Q: The target is a KTSC domain-containing protein from Pseudomonadota.

Target sequence: MERKIVRRGGIRSAGYDRNSRELEIELDSGAIVRHSGVGEEIARRFLTSAAPASFYKDNIEEEYPARRVR

Starting nanobody, numbered sequentially: QVQLAETGGGLVQPGGARTLSCAASESSLRFMNVGWYRQAPGKPRELVAEIKVDGSTSYGDSLKGRFTISRDNAANTVNLQMNNLAPEDTALYYCNALDESIRGIVGYWGQGTQVTVSS

All structures and outcomes here are computed, not measured.

What does Y108→W do in the binder's CDR3 loop?

A: It is predicted to strengthen binding, and becomes the best design so far. Both rings rest against S13 on a target strand. Tryptophan may cover that surface better, but no new contact explains the gain.

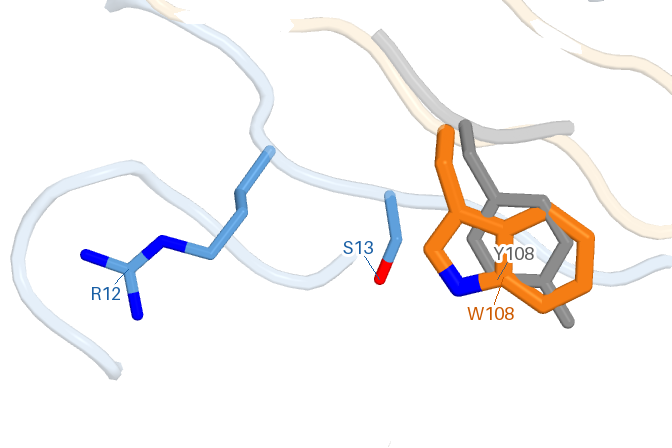
Y108→W beside target R12 and S13, with the old side chain gray, the new one orange and target residues blue. Dashes in these pictures mark polar contacts in a single prediction; a bond that most other predictions lack is treated as absent in the text.

Q: With W108 in place, what about E100→Y in CDR3?

A: Predicted affinity decreases. The glutamate forms salt bridges with target R18 and R44, whereas tyrosine only grazes T48. Pairing with those arginines apparently outweighs the drawback of sitting near the target's negative E40, so E100 stays.

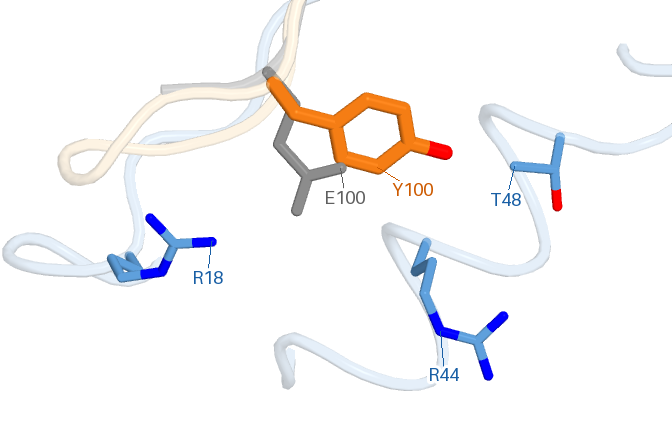
E100→Y with target R18, R44 and T48.

Q: How does S101→E/V106→K fare, in the same loop?

A: It is a much poorer predicted binder. Originally, S101 has a backbone hydrogen bond to target R18, and V106 lies against target G15. The variant cannot be placed reliably, so its contacts are unknown, and the loss cannot be assigned to either mutation.

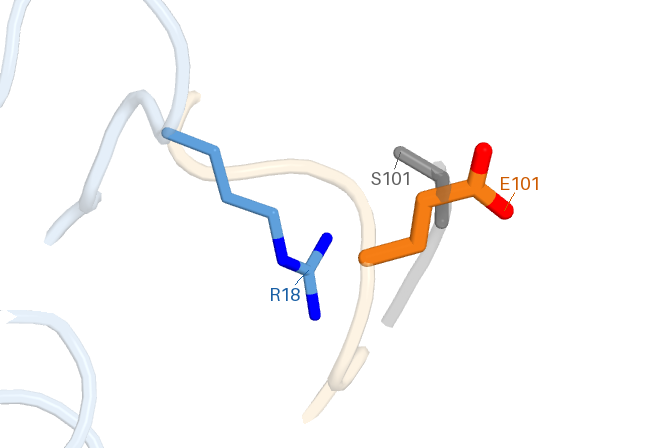
S101→E near target R18, with the variant laid onto the earlier design's pose.

Q: And L98→M, earlier in CDR3?

A: This is predicted to weaken binding greatly. Methionine meets the same target helix residues as leucine, L47 and T48, so the contacts do not explain the drop. Possibly the branched, less flexible leucine fits more snugly.

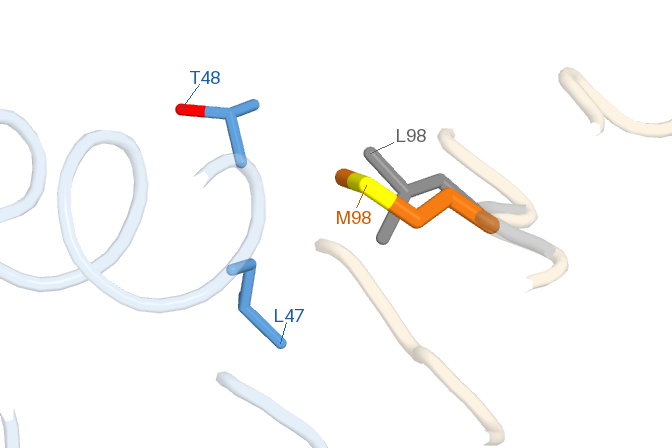
L98→M with target L47 and T48.

Q: What happens with L98→G?

A: Predicted affinity again decreases sharply, and the binder's position becomes uncertain. Glycine removes the side chain that covers target L47 and T48 and makes the backbone more flexible. Either could contribute, and L98 is retained.

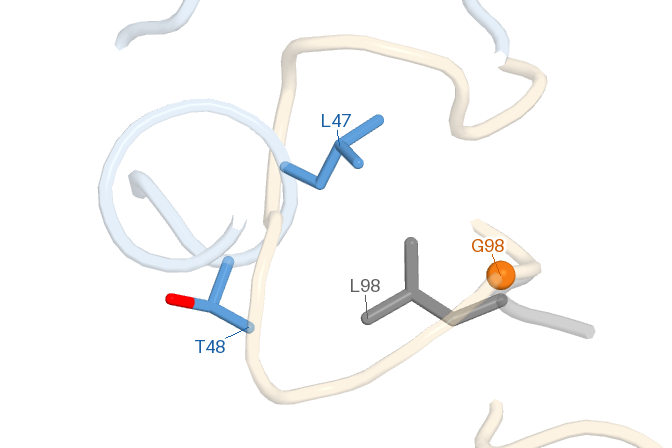
L98→G with target L47 and T48, the variant laid onto the earlier design's pose.

Q: What does G104→A do in the middle of CDR3?

A: It is predicted to be strongly deleterious. The glycine only brushes target Y16 and R18, yet the alanine variant has no dependable placement. Those light contacts do not account for so large an effect; a change in the loop's preferred shape is one possibility.

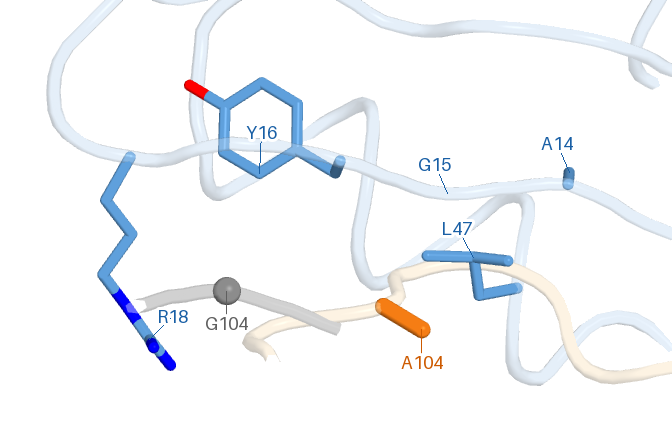
G104→A with target A14, G15, Y16, R18 and L47, the variant laid onto the earlier design's pose.

Q: How about V106→G?

A: The mutation is predicted to destabilize the complex severely, leaving its arrangement unresolved. Valine lies over target G15, between binder residues that hydrogen-bond to the target strand's backbone. Glycine favors an extended strand much less than valine does, so it may loosen that pairing.

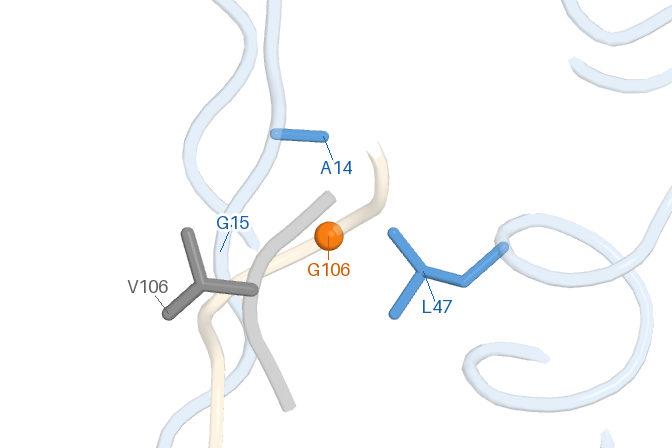
V106→G with target A14, G15 and L47, the variant laid onto the earlier design's pose.

Q: What is the outcome of S101→K?

A: A large decrease in predicted affinity. Serine has the backbone hydrogen bond to target R18, while the lysine variant's contacts cannot be trusted. A long, positive side chain might disturb the loop or be unwelcome near that arginine, but this is conjecture.

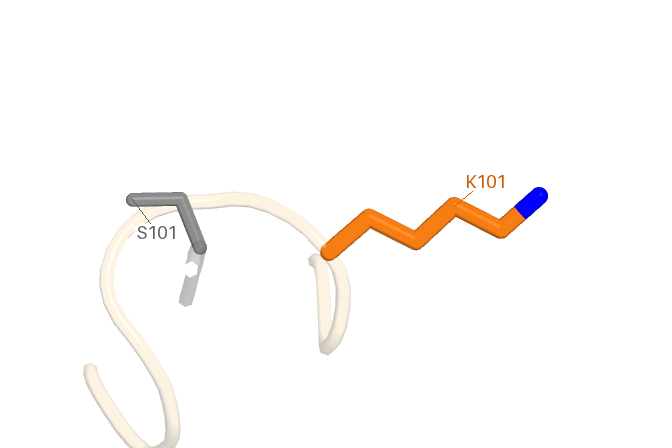
Close-up of S101→K, with no target residue near enough to be drawn.

Q: And I105→V, also in CDR3?

A: It is predicted to weaken binding substantially. Valine keeps the backbone hydrogen bond with target Y16 and the contact with L47, but no longer reaches R44. Isoleucine's extra carbon appears to matter for filling the space against the target helix.

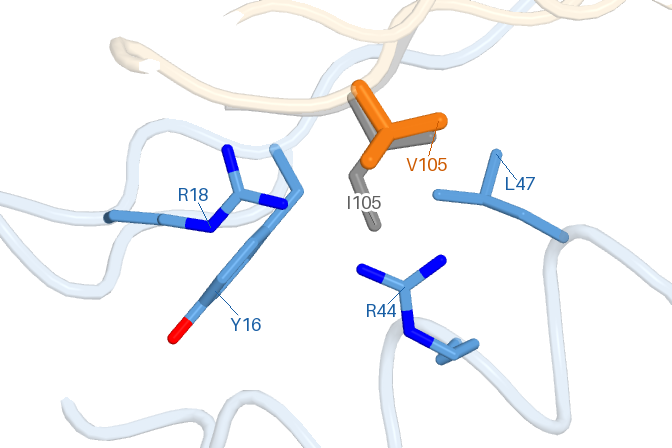
I105→V with target Y16, R18, R44 and L47.

Q: What comes of L98→Y/S101→M?

A: This design is a far poorer predicted binder. It replaces the leucine against target L47 and T48 and the serine bonded to R18 with larger residues, and no reliable arrangement emerges. Either mutation could be responsible. The best design so far still carries only Y108→W.

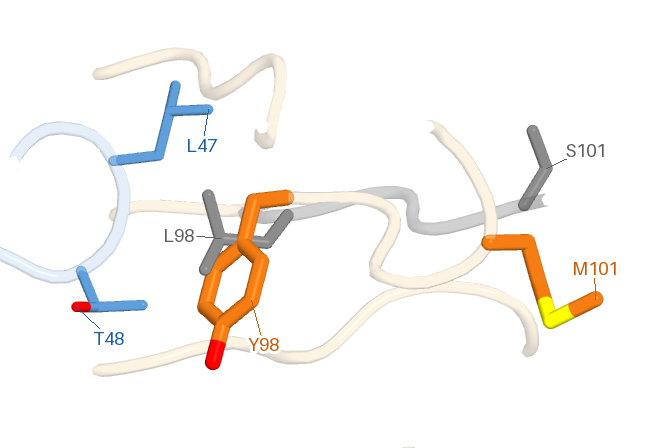
L98→Y/S101→M with target L47 and T48, the variant laid onto the earlier design's pose.

Q: What does G107→A do near the end of CDR3?

A: Predicted affinity increases, making this the best design so far. Alanine preserves the backbone hydrogen bond with target A14 and adds a contact with L47. Its methyl group probably fills a small hydrophobic gap without disturbing the strand pairing.

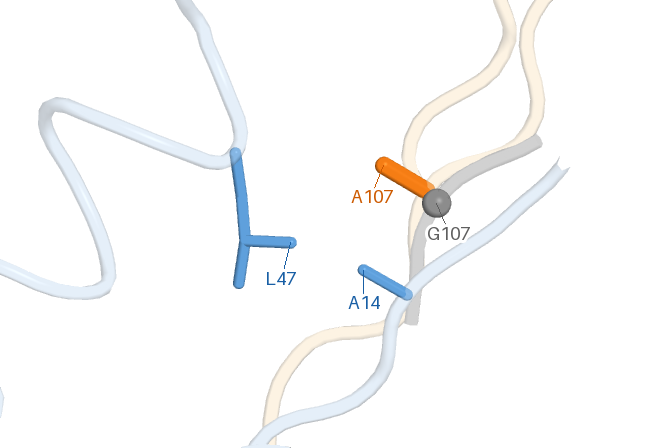
G107→A with target A14 and L47.

Q: With A107 and W108 carried forward, how does I102→Y fare?

A: It is predicted to be neutral and is not adopted. Both residues have a backbone hydrogen bond to target R18, and the ring adds no contact. This CDR3 position seems to contribute mainly through its backbone.

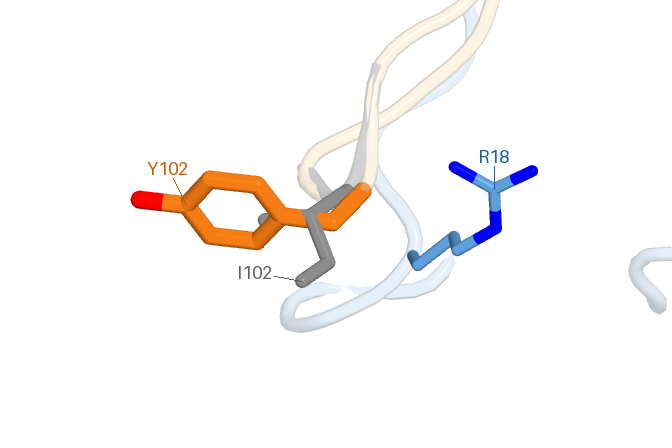
I102→Y with target R18.

Q: What about W108→L?

A: Predicted affinity is about the same, so W108 stays. Leucine only skims target R12 and S13, where tryptophan rests firmly on S13. Elsewhere, binder V106 loses its contact with G15, while framework W109 gains one with target F46. These shifts may offset each other.

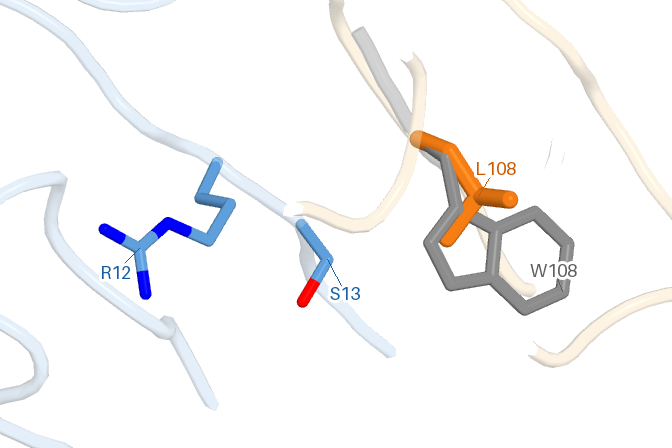
W108→L with target R12 and S13.

Q: And S101→T?

A: The predicted effect is neutral, and serine is kept. Threonine preserves the backbone hydrogen bond to target R18. Given the result with lysine, a small hydroxyl-bearing residue may suit this part of the loop better than a long one.

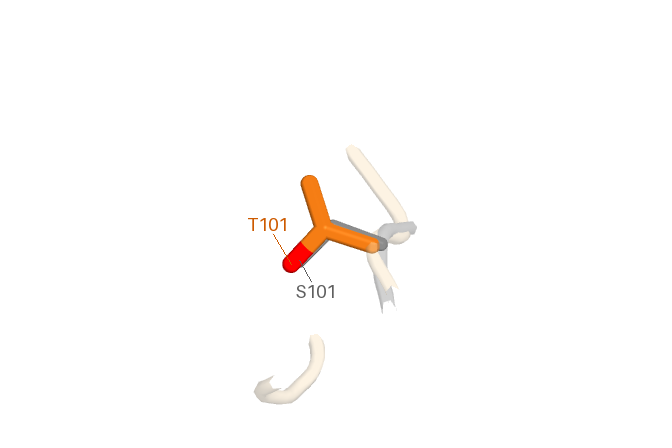
Close-up of S101→T, with no target residue within drawing range.

Q: What does I102→P/I105→N do?

A: The pair is predicted to destabilize the complex. The backbone hydrogen bonds to target R18 and Y16 survive, but N105 lacks isoleucine's contacts with R44 and L47. Binder E100 also loses its salt bridge to R18, and binder L98 and R45 lose contact with T48 and A50, respectively. A polar residue plausibly suits position 105 poorly, though proline could also be reshaping the loop.

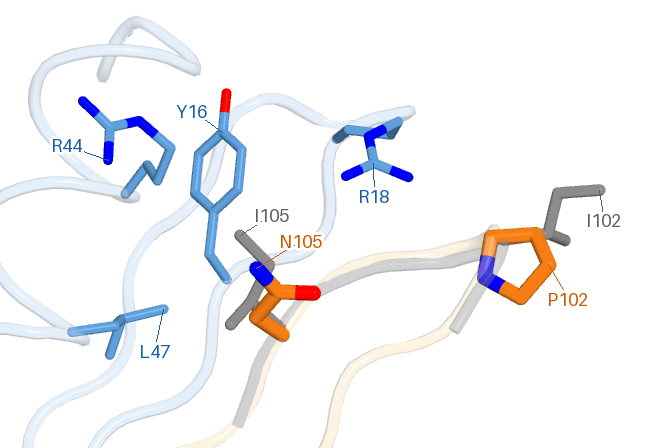
I102→P/I105→N with target Y16, R18, R44 and L47.

Q: How does G104→K/V106→K turn out?

A: It is predicted to be neutral and is not carried forward. K104 lies against the target's acidic D17, a contact glycine lacks, while K106 trades valine's contact with G15 for a light touch on A14 and G15. Binder I105 gains contact with R18, and E100 moves clear of target E40. Gains and losses may balance. Despite the alanine result, glycine is thus not indispensable at 104, at least alongside K106 and A107.

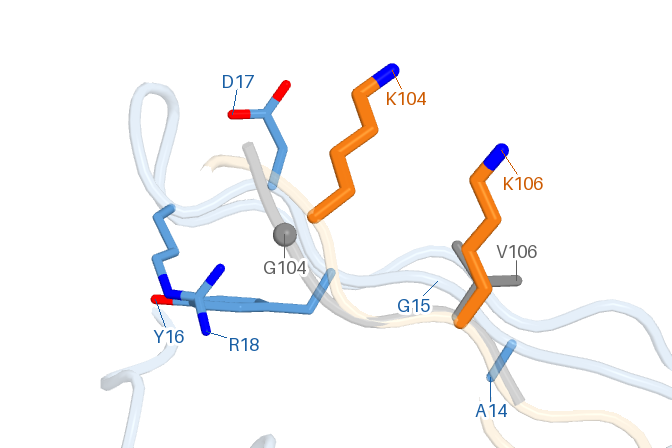
G104→K/V106→K with target A14, G15, Y16, D17 and R18.

Q: What about N96→K/I102→R, both in CDR3?

A: Together they are predicted to be beneficial, giving a new best design so far. N96 hardly reaches target L47, whereas K96 hydrogen-bonds to the backbone of L47 and T48 and lies against T48. Exposed carbonyls near a helix end are good partners for a lysine. R102 simply keeps the backbone hydrogen bond to R18. The contacts point toward K96, but neither mutation is assessed alone.

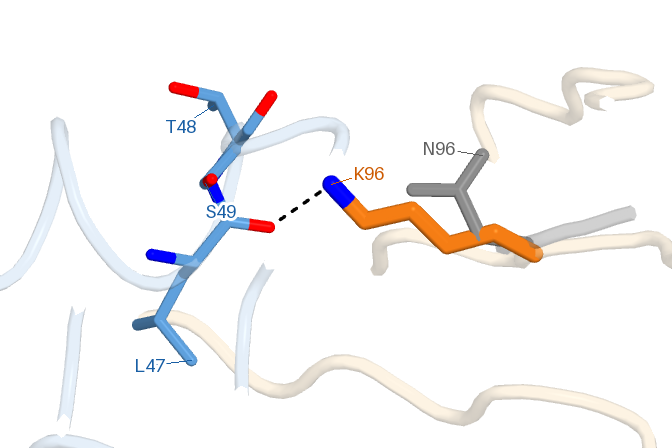
N96→K with target L47, T48 and S49.

Q: With that pair included, what does W108→G do?

A: Predicted affinity is essentially unchanged, and W108 is retained. Glycine makes only glancing contact with target R12 and S13. Binder K96 loses its hydrogen bond to T48 and V106 its contact with G15, but framework W109 gains a hydrogen bond to the S49 backbone, and framework R45 meets target A51. The interface seems able to resettle without a large side chain here.

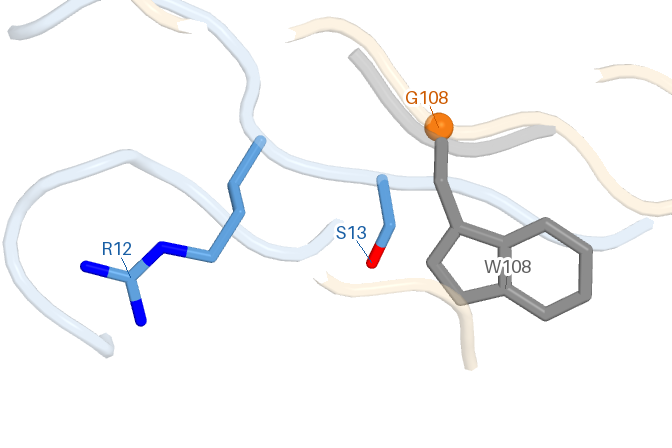
W108→G with target R12 and S13.

Q: Which design is best overall?

A: The one carrying N96→K/I102→R/G107→A/Y108→W, a much better predicted binder than the start, with a confidently modelled interface.

Final sequence: QVQLAETGGGLVQPGGARTLSCAASESSLRFMNVGWYRQAPGKPRELVAEIKVDGSTSYGDSLKGRFTISRDNAANTVNLQMNNLAPEDTALYYCKALDESRRGIVAWWGQGTQVTVSS

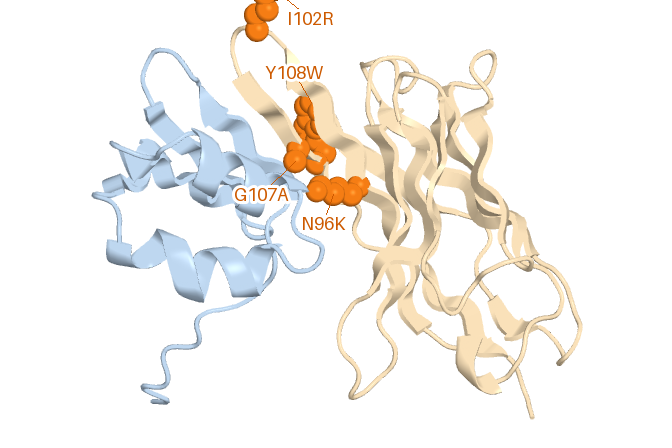
The whole final complex, with the target pale blue, the binder pale orange and side chains that differ from the start as orange spheres.

Q: What does this target want from a binder?

A: The predictions favor a CDR3 that runs along the target's strand and into the following loop. Binder W109, A107, I105 and R103 pair backbone to backbone with target R12, A14, Y16 and R18, and positions 101 and 102 add hydrogen bonds to R18. In the framework, W109 covers target I11, S13, A14 and P52, Y37 rests on A50, and Q1 bonds to E26, although none of these three is varied.

Against the target helix, they favor closely fitted hydrophobic side chains around L47: leucine at 98, isoleucine at 105 and alanine at 107. They also favor glutamate at 100, pairing with R18 and R44, and serine or threonine at 101. Lysine at 96 bonds to the helix backbone, though its predicted benefit is seen only together with R102. Positions 102 and 108 are more forgiving, even if tryptophan does better than tyrosine at 108.

The predictions disfavor replacing L98, shortening I105, swapping E100 for tyrosine, and placing lysine at 101, alanine at 104 or glycine at 106. Even the conservative L98→M and I105→V bring large predicted losses, so around target L47, shape appears to matter as well as hydrophobicity.